Shaping a minibinder for a Bacillota group-specific protein

The surface this binder covers is a patchwork of loops, helices and a few strand residues, where charged side chains lie among hydrophobic ones. It belongs to a group-specific protein from Bacillota, and the sequence used here may be one domain of that protein.

Target sequence: MKKFYIASSLKNVENVKYVIDQLKGMGFIHSYDWTQNDKVTSIDQMRDIGRKEMAAVKKSNFIVVLLPAGKGSHIELGIALGNSIKTYLYSPNDEVNDIEKTSVFYHQDGVHKCKGTLEELIQYIRKDQESVGC

The starting minibinder has 69 residues: HPYGGFSQRLYFYLRDYVYNKADEAKEKGLSWEEFKKIMIKEAEKSDDLKRFFEKFEDNIKWYFQNPYR

At the start, the binder's first and third helices lie against the target stretch from Leu10 to Glu14, and its tail reaches target Trp34, Glu53 and Glu76. All structures and binding effects described here are computed, and would need experiments to confirm them. Each mutant is built on and compared with the reference, meaning the best design so far.

What does Tyr11→Phe/Arg15→Lys do in the binder's first helix? The pair is predicted to destabilize the complex. Phe11 rests against target Glu14, and Lys15 keeps the hydrogen bond to target Asn12 but gives up arginine's contact with target Pro68. Farther away, binder Tyr68 loses its hydrogen bond to target Glu53. Either substitution could be responsible.

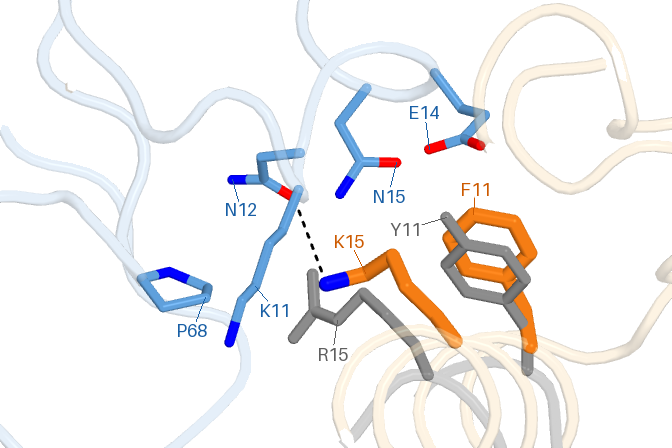
Tyr11→Phe/Arg15→Lys beside target Asn12, Glu14 and Pro68, with old side chains in gray, new ones in orange and target residues in blue. Dashes in these pictures mark polar contacts in a single prediction; the text goes by what most predictions agree on, which may be fewer bonds.

How does Tyr19→Asp/Gln65→Tyr, in the first and third helices, fare? This mutant is expected to be a much weaker binder. In the reference, Tyr19 leans on target Lys11 and Gln65 grazes target Lys39. The mutant cannot be placed reliably on the target, so its new contacts are unknown.

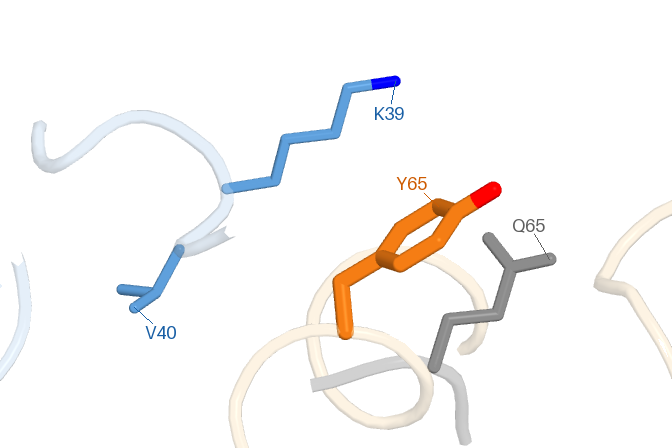
Gln65→Tyr with target Lys39 and Val40.

What about Gln8→Thr/Gln65→Glu, in the same two helices? A weaker binder is expected. Gln8 normally lies against target Thr117, and the shorter, branched threonine may fit less well, but the modelled arrangement is too uncertain to tell.

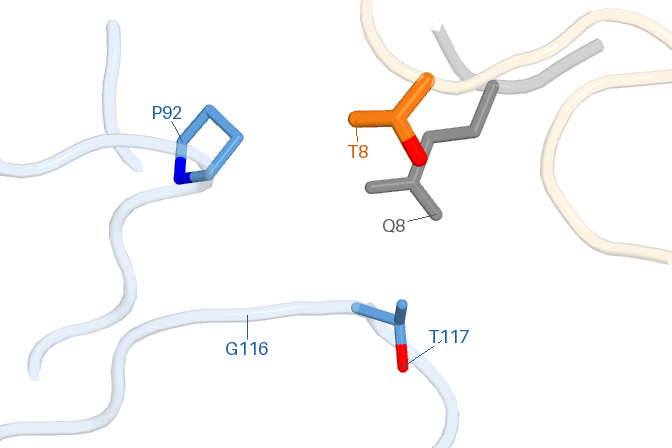
Gln8→Thr near target Pro92, Gly116 and Thr117.

What follows from Arg15→Lys/Trp62→Leu? Together they are predicted to stabilize the complex, and this mutant becomes the reference. Lys15 again holds target Asn12 and releases target Pro68. In the third helix, the smaller Leu62 keeps tryptophan's contact with target Leu10 but not with target Thr35. Binder Tyr11 now packs against and hydrogen-bonds to target Glu14, which may explain the gain, though neither substitution can be credited alone.

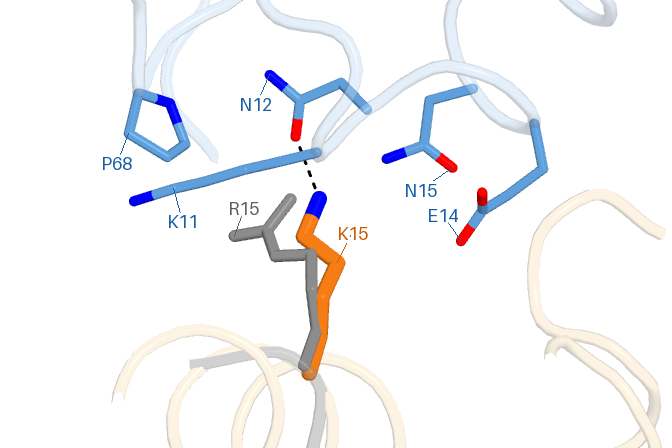
Arg15→Lys among target Asn12, Glu14 and Pro68.

How does the first helix respond to Lys15→Thr? The substitution is predicted to destabilize the complex greatly. Threonine loses the hydrogen bond to target Asn12 and only brushes target Lys11. Binder Tyr11 also leaves target Glu14, and binder Asp23 loses its salt bridge to target Lys11. Since arginine and lysine both reach the target's Asn12, this position probably needs a long hydrogen-bond donor.

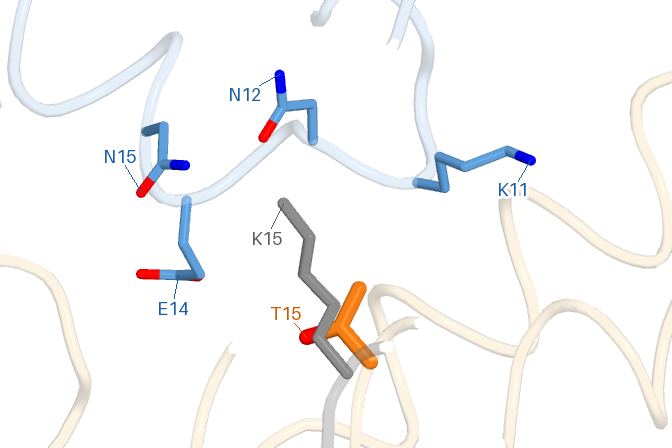
Lys15→Thr facing target Lys11, Asn12 and Glu14.

What happens at the binder's last residue with Arg69→Glu? The result is expected to be a far weaker binder. Arginine forms salt bridges with target Glu53 and Glu76, packs against target Leu10 and Trp34, and hydrogen-bonds to target Ser73 and the Ser8 backbone. Glutamate finds hydrogen bonds to target Ser9, Leu10 and Gly72, but both salt bridges vanish. A negative charge seems poorly suited to this acidic pocket.

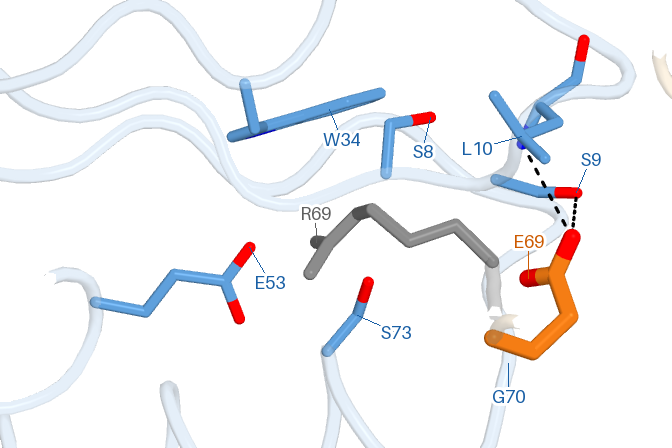
Arg69→Glu with target Ser9, Leu10, Trp34 and Glu53.

Does Asn59→His, in the third helix, make a difference? It is predicted to destabilize the complex. Histidine retains asparagine's contact with target Val13 and its hydrogen bond to target Glu14, and even adds packing against that glutamate. The contacts do not explain the loss.

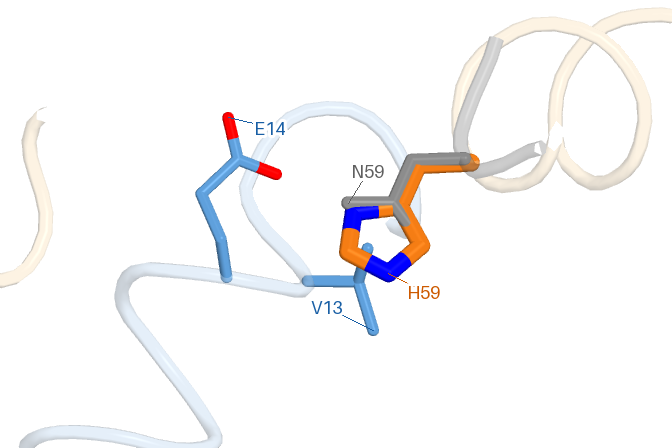
Asn59→His next to target Val13 and Glu14.

What comes of His1→Asn/Gln8→Tyr, at the amino terminus and in the first helix? This mutant is expected to be a stronger binder, and both substitutions are carried forward. Gln8 touches target Thr117 and hydrogen-bonds to the backbone of target Gly116. Tyr8 does both, packs against that glycine and adds a hydrogen bond to the backbone of target Pro92. His1 only skims target Glu119 and Asn1 has no lasting contact, so the tyrosine is the likelier contributor, although it is not tested alone.

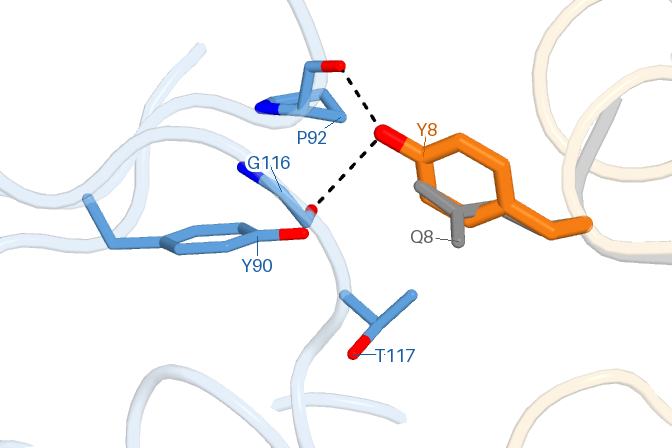
Gln8→Tyr alongside target Tyr90, Pro92, Gly116 and Thr117.

Where does Tyr8→Gly/Tyr63→Glu lead? It is predicted to destabilize the complex severely. Gly8 has no side chain to replace the tyrosine's contacts, and glycine also tends to loosen helices. Nearby, binder Tyr11 loses its hold on target Glu14. In the third helix, Glu63 still lies against target Leu10 and Lys11, so the visible damage centers on the first helix, but both substitutions may contribute.

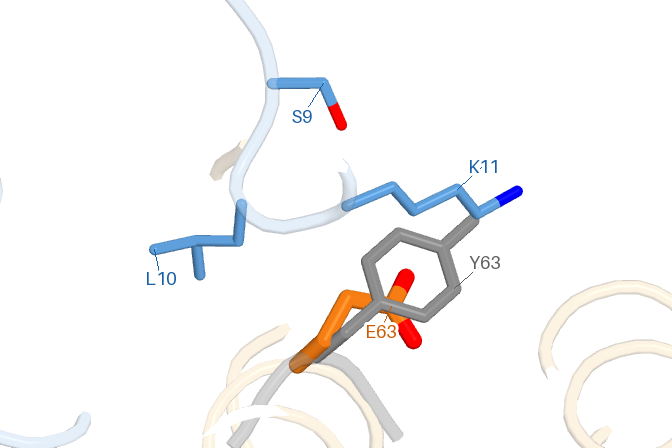
Tyr63→Glu by target Ser9, Leu10 and Lys11.

What does Tyr11→Phe do on its own? A much weaker binder is expected. In the current reference, Tyr11 packs against and hydrogen-bonds to target Glu14 and Asn15, whereas Phe11 scarcely reaches the latter. The two side chains differ only by a hydroxyl, which suggests that this group secures the ring on a polar patch.

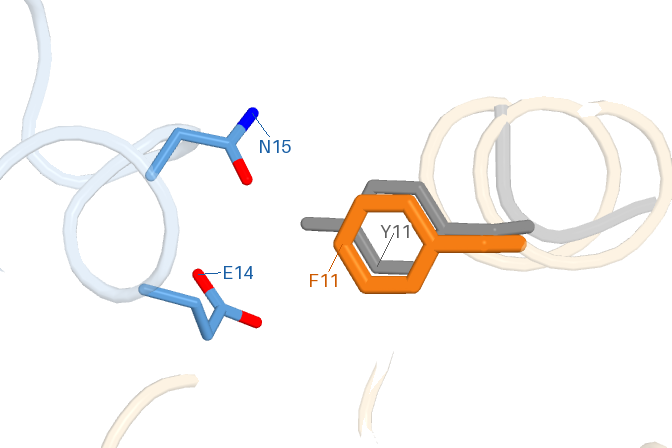
Tyr11→Phe opposite target Glu14 and Asn15.

And Phe12→Val, one step along the helix? This is predicted to destabilize the complex greatly. The phenyl ring sits on target Pro92, while valine makes no steady contact, and binder Tyr8 and Tyr11 both lose some packing. Aromatic rings stack well on proline, and valine is probably too short to fill the space.

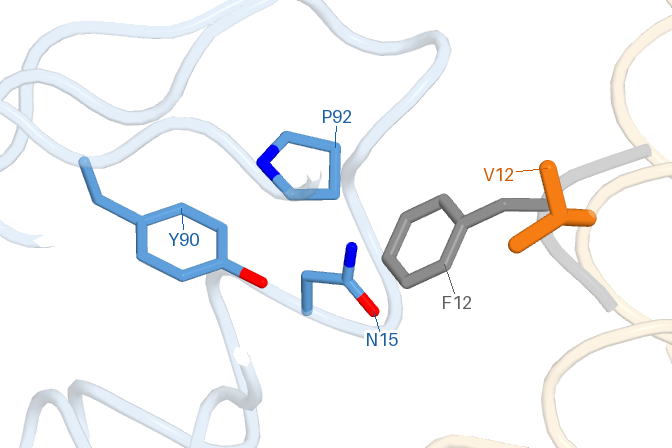
Phe12→Val with target Asn15, Tyr90 and Pro92.

How does the third helix take Leu62→Val/Tyr63→Asp? The mutant is expected to be a far weaker binder. Both reference residues cover target Leu10, but Val62 hardly meets it and Asp63 leaves it. Asp63 gains a salt bridge to target Lys11, although binder Lys26 now brings a like charge close to that lysine. The new ion pair apparently cannot make up for the lost hydrophobic cover and the separation of binder Tyr11 from target Glu14.

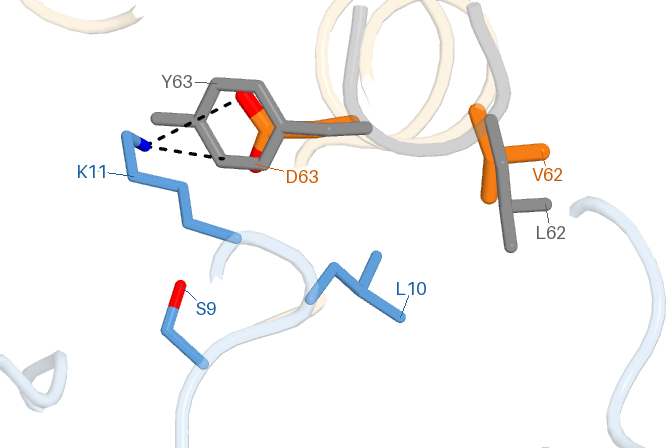
Leu62→Val/Tyr63→Asp around target Ser9, Leu10 and Lys11.

What is the effect of Pro2→Leu/Asn59→Val, in the opening loop and third helix? The pair is predicted to destabilize the complex substantially. Leu2 touches target Tyr18 and Leu118 as proline does, but binder Tyr3 loses its hydrogen bond to the target's Leu118 backbone, perhaps because the loop is less rigid. Val59 packs against target Val13 and Glu14 without asparagine's hydrogen bond, and binder Tyr11 also lets go of that glutamate.

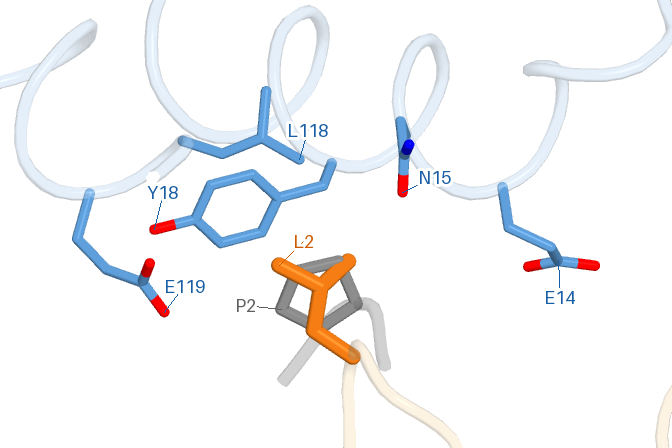
Pro2→Leu near target Tyr18, Leu118 and Glu119.

What if Gln65→Trp/Asn66→Phe is made where the third helix meets the tail? A much weaker binder is expected. In the reference, the Gln65 backbone hydrogen-bonds to target Lys39, and Asn66 touches target Leu10. Two bulky rings might crowd this junction, but with no dependable structure for the mutant, that remains a guess.

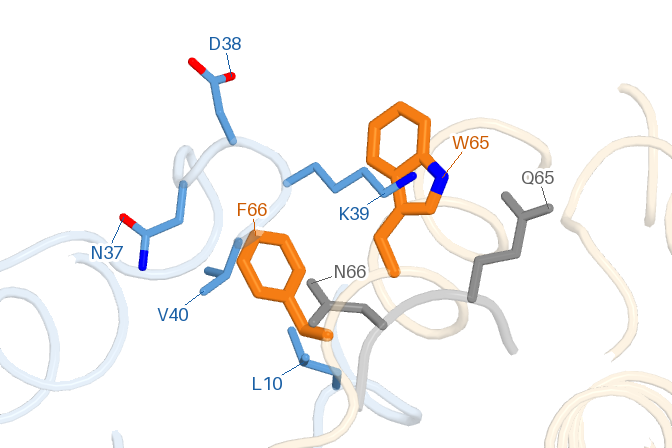
Gln65→Trp/Asn66→Phe beside target Leu10, Lys39 and Val40.

How does the tail behave with Tyr68→Asn/Arg69→Tyr? These substitutions are predicted to destabilize the complex severely. Tyr68 normally nestles against target Val40, Met46 and Ile49 and hydrogen-bonds to target Glu53, whereas Asn68 merely grazes target Lys71. Tyr69 settles on target Val40 and Met46, seemingly taking over part of the vacated hydrophobic patch and leaving the acidic pocket without its salt bridges.

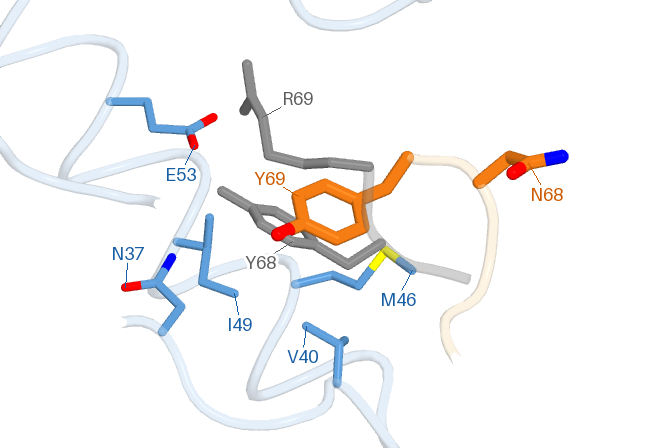
Tyr68→Asn/Arg69→Tyr with target Val40, Met46, Ile49 and Glu53, the old binder overlaid on the new pose.

What should we expect from Tyr11→Asn/Arg69→Lys? This is expected to be a far weaker binder. Lys69 preserves both salt bridges but lacks arginine's hydrogen bonds to target Ser8 and Ser73. The short Asn11 loses target Glu14 and Asn15, and binder Tyr8 loses its hydrogen bonds to the target backbone. Because changing position 11 alone can be costly, the lysine's share is unclear.

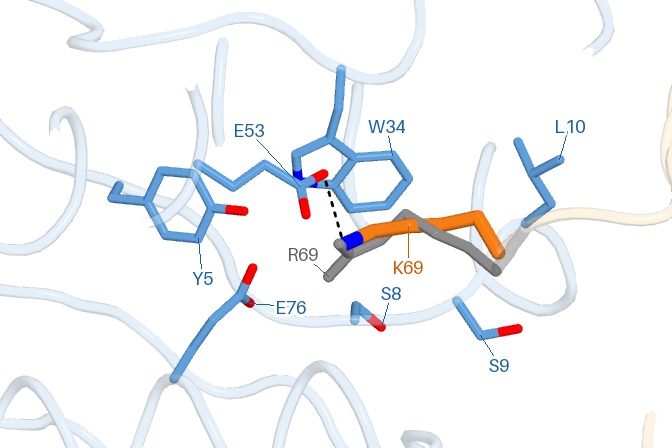
Arg69→Lys among target Ser8, Trp34, Glu53 and Glu76.

And Tyr11→Arg/Arg69→Phe at the same two positions? The combination is predicted to destabilize the complex greatly. No trustworthy pose emerges, so chemistry is the only guide: phenylalanine cannot form the salt bridges to target Glu53 and Glu76, and Arg11 may not reproduce tyrosine's fit against target Glu14 and Asn15.

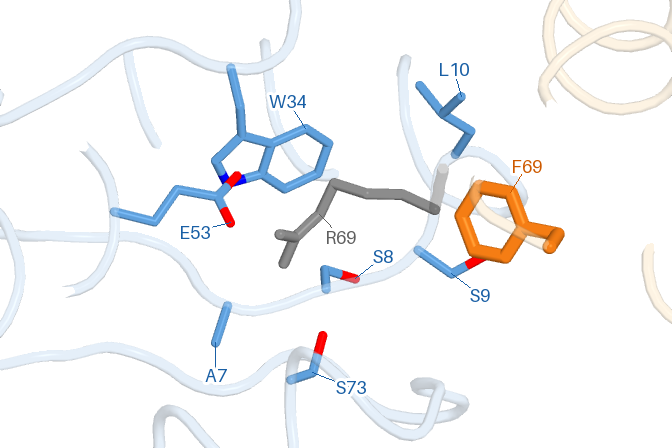
Arg69→Phe near target Leu10, Trp34 and Glu53, with the mutant overlaid on the earlier design's pose.

What does Phe56→Arg do in the third helix? It is predicted to stabilize the complex and is kept. Phenylalanine simply lies against target Glu14, while arginine retains that contact and adds a salt bridge, a plausible source of the gain. Binder Asn59 loses its hydrogen bond to the same glutamate and binder Tyr11 its packing there, but the tail gains hydrogen bonds from Asn66 to the target's Val40 backbone and from Arg69 to target Tyr5.

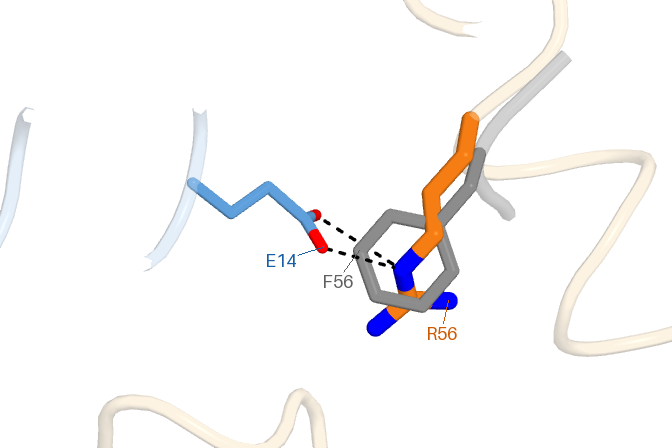
Phe56→Arg next to target Glu14.

That mutant is the best design overall. It carries His1→Asn/Gln8→Tyr/Arg15→Lys/Phe56→Arg/Trp62→Leu and is expected to be a much stronger binder than the starting design, with a confidently modelled interface.

Final sequence: NPYGGFSYRLYFYLKDYVYNKADEAKEKGLSWEEFKKIMIKEAEKSDDLKRFFEKREDNIKLYFQNPYR

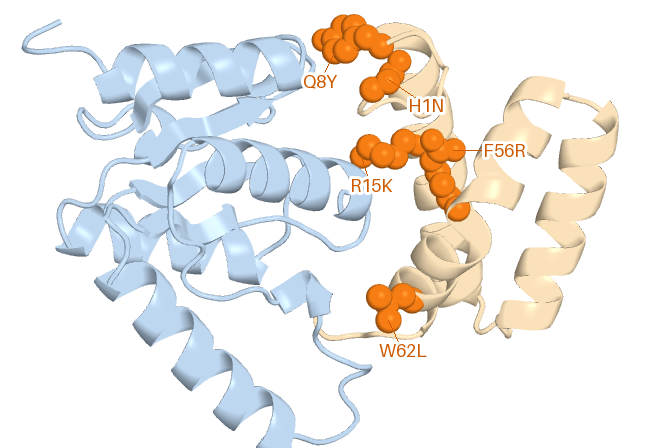
The whole final complex, with the target in pale blue, the binder in pale orange and side chains that differ from the start as orange spheres.

What, then, does this target want from a binder? In the tail, the predictions favor Arg69 in the acidic pocket formed by target Glu53 and Glu76, with Tyr68 on the adjoining hydrophobic patch. In the first helix, they favor a tyrosine at 8 that reaches the target backbone, a hydroxyl-bearing ring at 11 for target Glu14 and Asn15, an aromatic ring at 12 for target Pro92, and a long donor at 15 for target Asn12. In the third helix, they favor arginine at 56 beside target Glu14 and asparagine at 59, with leucine at 62 and tyrosine at 63 covering target Leu10. The evidence for binder positions 8, 62, 63 and 68 comes only from paired substitutions.

The predictions argue against reversing or removing the charge at binder position 69, dropping the hydroxyl at 11, and shortening the side chains at 12 and 15. Less certainly, they also disfavor acidic residues at 63 and a pair of bulky rings at 65 and 66.